# Fitting an antibody to a DUF3568 family protein

The target was a DUF3568 family protein from Phycisphaera mikurensis, possibly a single domain of it. The site was a set of strands carrying charged and aromatic side chains, together with adjoining loops, and the binder was an antibody Fv.

Target sequence: MFAPLWAWCLLASLAAIGGCQTRQPGVKSAFGSQYAIVASTVADTTEAAAAVLEEMGLEEVTATATDVDGEITGFTRERTRVEVYAAQEDPTRTEVSVMVGAMGEAAVGTEIIARIREKLGR

Starting design: VH: EVQLVESGGGLVQPGGSLRLSCAASGYDFDSYVINWVRQAPGKGLEWVGRINPSFGYKQYSGKFKGRFTISADTSKNTAYLQMNSLRAEDTAVYYCARSKRGRRFPMDVWGQGTLVTVSS VL: DIQMTQSPSSLSASVGDRVTITCRSSQSLDDDGLGAFLEWYQQKPGKAPKLLIYKASNLQSGVPSRFSGSGSGTDFTLTISSLQPEDFATYYCFQNDDDSLTFGQGTKVEIK

The two are predicted to dock like this:
């Protein structure tokens, strides 16, 4: 079992409350998912998300996309399901959302979004 | 044809319990969220809660204070609403409705509803 | 929770009239440049609701083009440009923002 989140924050840094997970501007949480807008198309966002999941070592990574939505799924070695969904906001912007496991691992979901943005070049 | 069919409604006394079912067909059940919405006779619509069947993640309106439990059985393409400690004000038609998996998608297909009457 | 208030509660209109229904939220529904997650549903007597509009202004597939939605922030409008006999119904707004999901109280449209 993982140590409690508060225990990590207290041991890790002087910026205790905000320092135990990566903060990303414009990333919000709702309904067990983390989500953000990226300045990219659905196709490019879907491709980037698939690559990110593969680079993180997820198994059984699959991706499907249309012009207006995309879905990427994979499993961790511990068999935690990860799902990334891309939805077109307009031709140049996509909403990406990430759900990690049934309990919604916010730190992991936020990290996945950060890596997707990095792969797309901001 | 995409279809949602609610069942399990009926007459129950105050303090009683009832389980509603929402049977889905014609689409990939795991790709959609199931919402429960109710409507008291002559009144407006009220959102009850929802479930992401793939993850089992649930969300409820705060009005029900843990009296209602939403679940799903993906092997049966069915969502459930367990209602406990029923009150007269829970008398309503209960609808299920799907929304695309993800966040903030609208309820694009609805069932026809099942009536729950809570009366002595 | 966000409260949604519709106006008017009911109205009577003739076939061919332009009908406008408003919906006001207790707090802004705008979200980081995505627009508002505000939906409109139509319900006829004895029937389940039917989706008309999502994300404030997007028309659902199969819905007649006489229906349109607009608005942002706290004020939203459903417009029926030329009322038809089949538009006799009750209309509900619904906000789908973050973890707060609520319907307005409804607006009943009756034909004169």
């Amino acid at each position: 079992m993982f140590a409690p989140l508060w225990a990590w924050c207290l041991l890790a840094s002087l910026a205790a409350i905000g320092g135990c997970q990566t903060r990303q501007p414009g990333v919000k949480s709702a309904f067990g998912s983390q989500y953000a807008i990226v300045a990219s198309t659905v196709a490019d966002t879907t491709e980037a998300a698939a690559a990110v999941l593969e680079e993180m070592g997820l198994e059984e990574v699959t991706a499907t996309a249309t012009d207006v939505d995309g879905e990427i799924t994979g499993f961790t070695r511990e068999r935690t399901r990860v799902e990334v969904y891309a939805a077109q906001e307009d031709p140049t912007r996509t909403e990406v959302s990430v759900m990690v496991g049934a309990m919604g691992e916010a730190a992991v979901g936020t990290e996945i979004i950060a890596r997707i943005r990095e792969k797309l070049g901001r | 044809e995409v279809q949602l069919v609610e069942s399990g409604g009926g007459l129950v006394q105050p303090g009683g319990s009832l389980r509603l079912s929402c049977a889905a067909s014609g689409y990939d059940f795991d790709s959609y969220v199931i919402n429960w919405v109710r409507q008291a006779p002559g009144k407006g619509l009220e959102w009850v809660g929802r479930i992401n069947p793939s993850f089992g993640y649930k969300q409820y309106s705060g009005k029900f204070k843990g009296r209602f439990t939403i679940s799903a059985d993906t092997s049966k393409n069915t969502a459930y609403l367990q209602m406990n400690s029923l009150r007269a004000e829970d008398t309503a038609v209960y609808y299920c409705a799907r929304s695309k998996r993800g966040r903030r998608f609208p309820m694009d297909v609805w069932g026809q509803g099942t009536l729950v009457t809570v009366s002595s | 929770d966000i409260q949604m208030t519709q106006s008017p509660s009911s109205l009577s209109a003739s076939v061919g009239d332009r009908v406008t229904i408003t919906c006001r939220s207790s707090q802004s529904l705008d979200d980081d440049g995505l627009g508002a997650f505000l939906e409109w549903y139509q319900q006829k007597p004895g029937k389940a609701p039917k989706l008309l509009i999502y994300k404030a202004s997007n028309l659902q597939s199969g819905v007649p083009s006489r229906f349109s939605g607009s608005g942002s922030g706290t004020d939203f409008t459903l417009t029926i440009s030329s009322l038809q006999p089949e538009d006799f119904a009750t209309y509900y707004c619904f906000q789908n923002d973050d973890d707060s999901l609520t319907f307005g109280q409804g607006t009943k449209v009756e034909i004169k």

Numbering runs sequentially along each chain and follows no antibody scheme. All structures, and all gains, losses and neutral effects, were computational estimates rather than measurements.

At the start, heavy V33, R50, N52, Y57 and Q59 surrounded target F31, a loop residue. CDR-H3 set basic side chains against acids on the target, while light L34 rested on target I37 and E95.

## 1. Heavy P106->A

Heavy P106, in CDR-H3, had no stable contact with the target. Predicted affinity improved after P106->A, and the mutation was kept.

Alanine made no lasting contact either, and light D31 lost its salt bridge to target K28, so the contacts did not explain the gain. Removing proline's backbone constraint may have let the loop settle better.

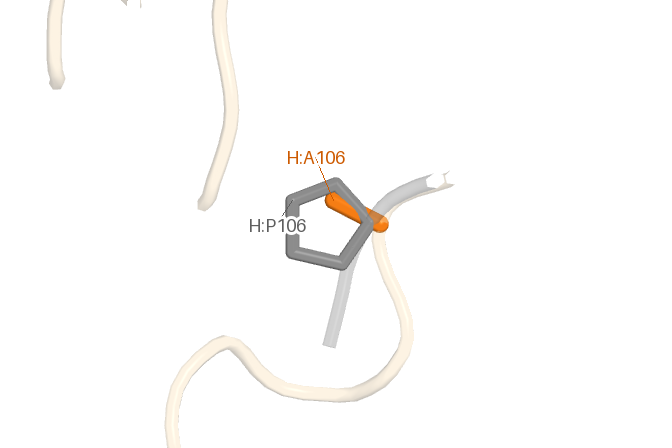
Heavy P106->A, with the old side chain gray and the new one orange; target residues, blue in close-ups, were too distant to draw here. Throughout, dashed lines are the polar contacts of just the one model drawn; the text goes by what most predictions agree on, which may be fewer bonds.

## 2. Heavy F55->P

Heavy F55, in CDR-H2, lay across target R81, E83, M99, G101 and A102. Grafting F55->P onto the best design so far loosened its modelled grip, and it was dropped.

The pose shifted, and proline reached only target M99, G101 and A102. Heavy R104 gained a salt bridge to target E89, but heavy R101 came near the like-charged target R81. The small ring probably could not cover the patch as phenylalanine had.

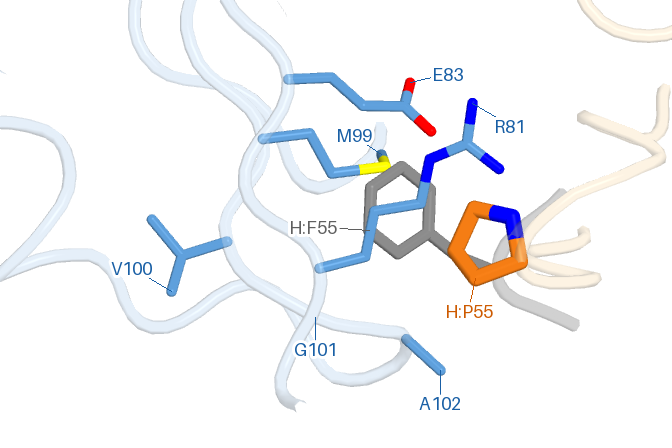
Heavy F55->P beside target R81, E83, M99, G101 and A102.

## 3. Heavy V33->D and light F37->Q

Heavy V33, in CDR-H1, touched target F31, and light F37, in CDR-L1, grazed target K28. The pair made predicted binding much weaker and was discarded.

No reliable pose emerged. Burying a carboxylate against a phenyl ring is costly, so I suspected the aspartate, although neither mutation was tested alone.

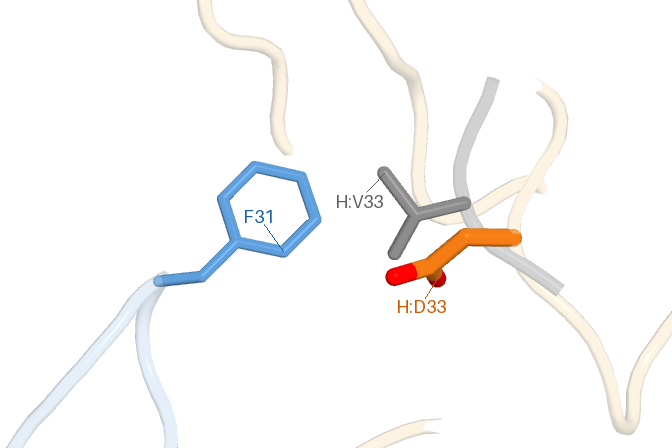
Heavy V33->D beside target F31.

## 4. Heavy G102->V

Heavy G102, in CDR-H3, only brushed target Y35, E95 and S97. As a result of G102->V, computed affinity was neither clearly gained nor lost, and glycine stayed.

Valine settled against target Y85, A87 and E95. There was apparently room, but the added packing may have been offset by the backbone restrictions of a branched residue.

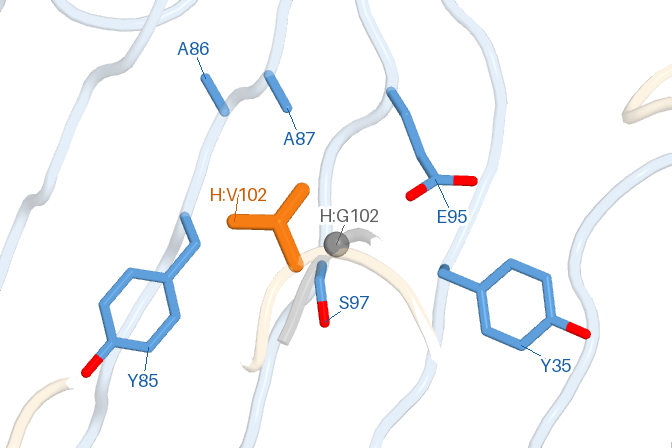
Heavy G102->V among target Y35, Y85, A87, E95 and S97.

## 5. Heavy R101->P and F105->Y

In CDR-H3, heavy R101 formed a salt bridge with target E83 and leaned on Y85, while heavy F105 met target A30, F31 and Y35. Predicted affinity fell after these mutations, and neither was kept.

Proline still touched target Y85 but gave up the salt bridge. Tyrosine lay against target A87 and hydrogen-bonded to D69, and heavy R104 picked up target A87, E89 and E95. These contacts probably failed to repay the lost charge pair or the altered backbone.

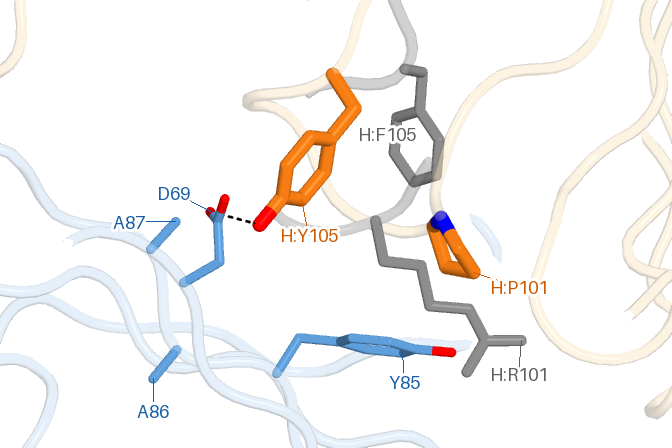
Heavy R101->P and F105->Y near target D69, Y85 and A87.

## 6. Heavy R50->W and F105->Y

Heavy R50, in CDR-H2, flanked target F31, and heavy F105 touched that ring as well as target A30 and Y35. Adding both mutations greatly loosened the expected grip, so the variant was set aside.

The antibody could not be placed with confidence. Tyrosine had also appeared in the milder loss of variant 5, hinting that tryptophan crowded target F31, though the comparison did not isolate it.

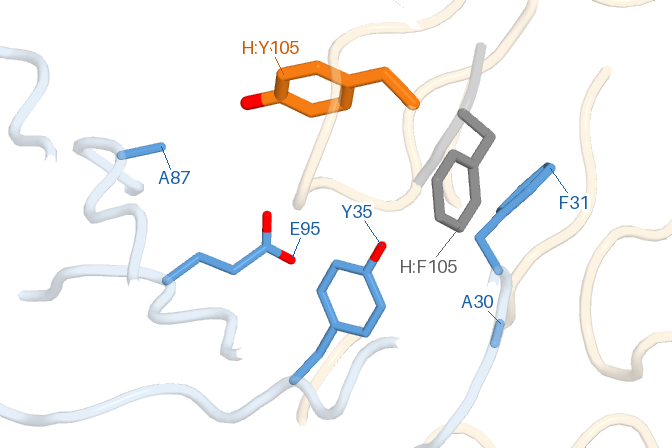
Heavy F105->Y with target A30, F31, Y35, A87 and E95.

## 7. Light N58->Q and D98->E

Light N58, in CDR-L2, made no persistent contact, and light D98, in CDR-L3, skimmed target S29. The mutations made little difference to predicted binding and were not retained.

Glutamine stayed unengaged, and glutamate just reached target K28. Both preserved their chemistry at the margin of the interface, which likely explained the indifference.

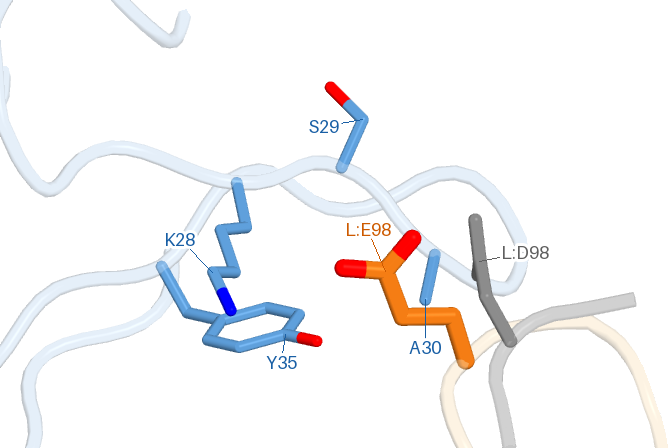
Light D98->E near target K28, S29, A30 and Y35.

## 8. Heavy Y57->W, R101->F and F105->G

Heavy Y57, in CDR-H2, covered target F31, G32, M99, A102 and M103. Heavy R101 engaged target E83 and Y85, and heavy F105 met target A30, F31 and Y35. Much of the computed affinity was lost as a result of these mutations, and they were dropped.

There was no trustworthy pose to inspect. Phenylalanine could not have replaced arginine's salt bridge, but the bulky tryptophan or flexible glycine might also have contributed.

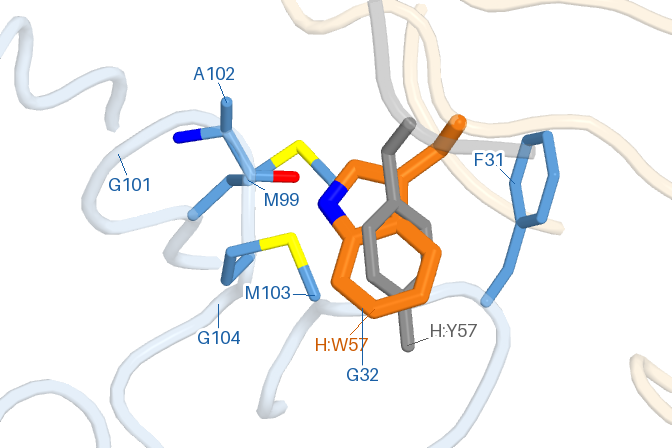
Heavy Y57->W with target F31, G32, M99, A102 and M103.

## 9. Heavy Y57->R and light L34->G

Heavy Y57 spanned the patch around target F31 and M99, while light L34, in CDR-L1, rested on target K28, A36 and I37. Predicted affinity was sharply reduced after the pair, which was discarded.

The binding mode became uncertain. Stripping away leucine plausibly removed a hydrophobic foothold, although arginine's share could not be separated.

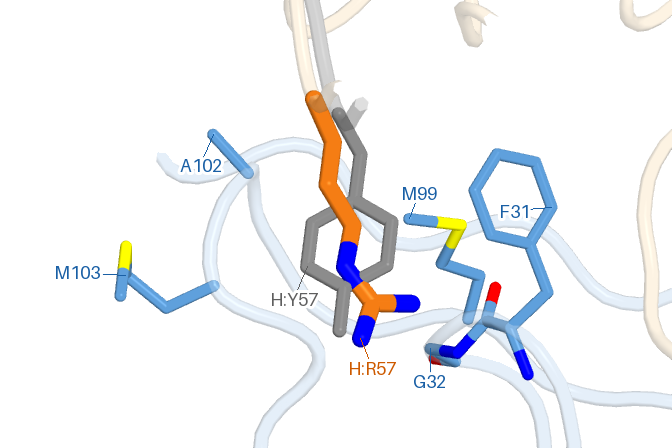
Heavy Y57->R, laid onto the earlier pose, with target F31, G32, M99, A102 and M103.

## 10. Heavy F55->R and K58->Y

Heavy F55 covered the target patch that included R81 and M99, while nearby heavy K58 scarcely reached target F31. Grafting in the pair severely loosened the modelled grip, and it was not kept.

No dependable pose was found. Arginine would have brought positive charge close to target R81 while removing aromatic packing, a plausible cause, though the tyrosine was not tested separately.

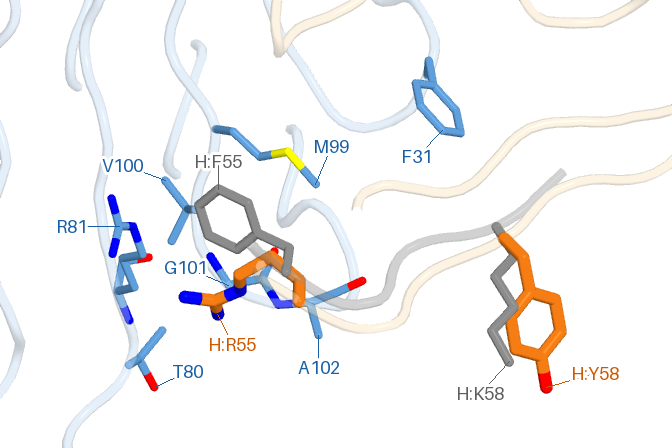
Heavy F55->R and K58->Y, laid onto the earlier pose, with target F31, R81, M99, G101 and A102.

## 11. Heavy G102->N

Heavy G102 still made only glancing contact with target Y35, E95 and S97. G102->N left predicted binding about the same, so glycine remained.

Asparagine lay against target Y85 and A87, and light D98 gained contact with target A30. As with valine, filling this space seemed to bring little net benefit.

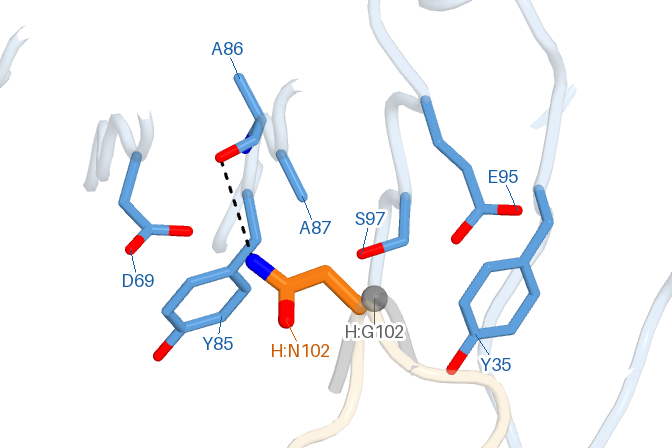
Heavy G102->N among target Y35, D69, Y85, A87 and E95.

## 12. Heavy R50->K and N52->A

Heavy R50 and N52 both pressed on target F31 from CDR-H2. As a result of the two mutations, a great deal of expected affinity was lost, and both were dropped.

The complex could not be modelled convincingly. Lysine preserved the charge, so the shape of one or both original side chains probably mattered around the ring.

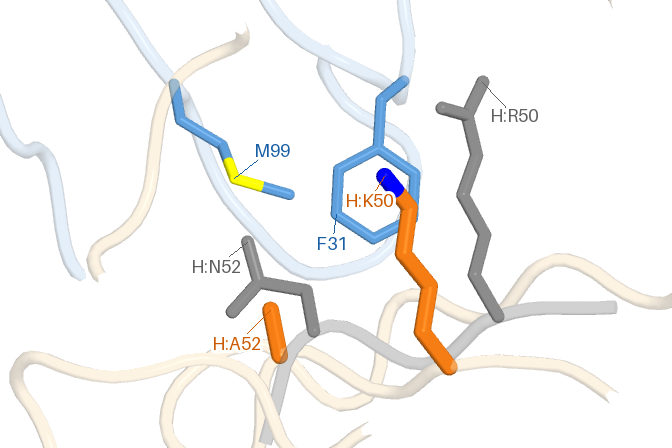
Heavy R50->K and N52->A with target F31 and M99.

## 13. Heavy I51->Y, light D32->Y and light L34->V

Heavy I51, in CDR-H2, grazed target F31. In CDR-L1, light D32 brushed target G26 and K28, and light L34 sat on target K28, A36 and I37. Predicted affinity dropped steeply after these mutations, and none was kept.

Without a credible pose, the cause remained open. Either tyrosine could have disturbed its loop, and valine may have lacked leucine's reach.

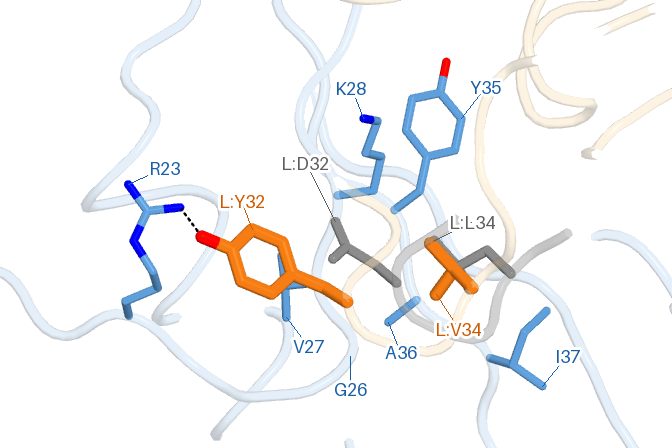
Light D32->Y and L34->V near target G26, K28, A36 and I37.

## 14. Heavy V33->I, heavy F105->Q and light F37->G

Heavy V33 touched target F31, heavy F105 met target A30, F31 and Y35, and light F37 skimmed target K28. Grafting these mutations onto the best design so far improved its predicted grip, and all were carried forward.

Isoleucine kept the contact with target F31, while glutamine and glycine made no regular contact. Light L34 gained target E89 and light D98 gained target A30, although heavy K100 lost its salt bridge to target D69. Isoleucine may have fitted the ring more snugly, or removing two aromatics may have let the light chain settle closer; no single mutation could be credited.

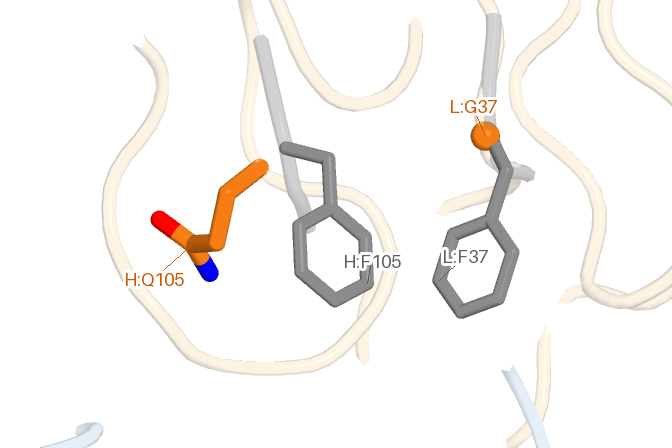
Heavy F105->Q and light F37->G, with no target residue near enough to draw.

## 15. Heavy Y32->G and Y57->K

Heavy Y32, in CDR-H1, had no consistent contact, and heavy Y57 now lay on target F31, G32, M99 and M103. The pair made predicted binding stronger and was kept.

Glycine remained unengaged, and lysine retained target F31, G32 and M99, presumably through its aliphatic stem. Heavy R103 lost its salt bridge to target E95. The contacts offered no clear explanation, and either mutation could have supplied the gain.

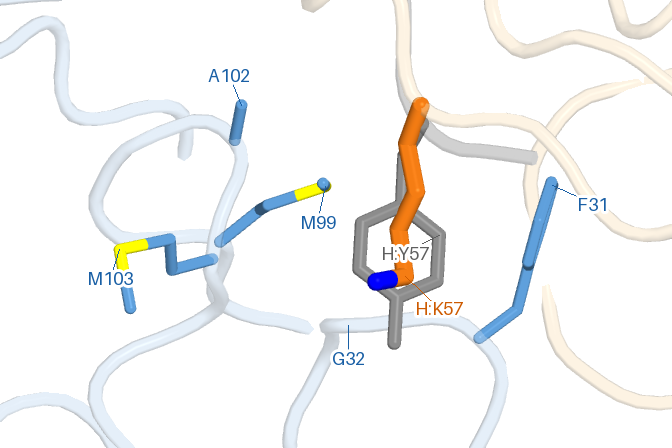
Heavy Y57->K with target F31, G32, M99, A102 and M103.

## What this target wants from a binder

Variant 15 was the best overall, predicted to bind far better than the start, with a moderately confident interface. It carried heavy Y32->G, V33->I, Y57->K, F105->Q and P106->A, plus light F37->G.

Final design: VH: EVQLVESGGGLVQPGGSLRLSCAASGYDFDSGIINWVRQAPGKGLEWVGRINPSFGKKQYSGKFKGRFTISADTSKNTAYLQMNSLRAEDTAVYYCARSKRGRRQAMDVWGQGTLVTVSS VL: DIQMTQSPSSLSASVGDRVTITCRSSQSLDDDGLGAGLEWYQQKPGKAPKLLIYKASNLQSGVPSRFSGSGSGTDFTLTISSLQPEDFATYYCFQNDDDSLTFGQGTKVEIK

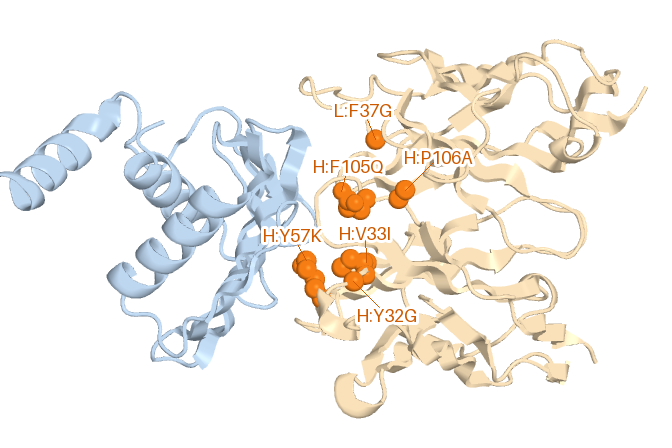
The whole final complex, with the target pale blue, the binder pale orange and side chains that differ from the start as orange spheres.

The predictions favored a close enclosure of target F31: an aliphatic residue at heavy 33, alongside heavy R50, N52 and Q59, with light D99 hydrogen-bonding to the target backbone. Tyrosine or lysine served at heavy 57. They also favored an aromatic ring at heavy 55 over the target M99 patch, and leucine at light 34 against target I37. Complementary charges completed the final model, pairing heavy R101 with target E71 and E83, light K55 with target E89, and light D30 with target K28.

The predictions argued against an acid at heavy 33, reshaping heavy R50 and N52, replacing heavy F55 or R101, and shortening light L34, though of these only heavy F55->P was tested alone. Extra contact at heavy 102 brought no clear benefit, and heavy 105 did not need to be aromatic. Every favored variant removed a proline or aromatic residue that made little or no contact, suggesting that loop residues around the main contacts deserve attention too.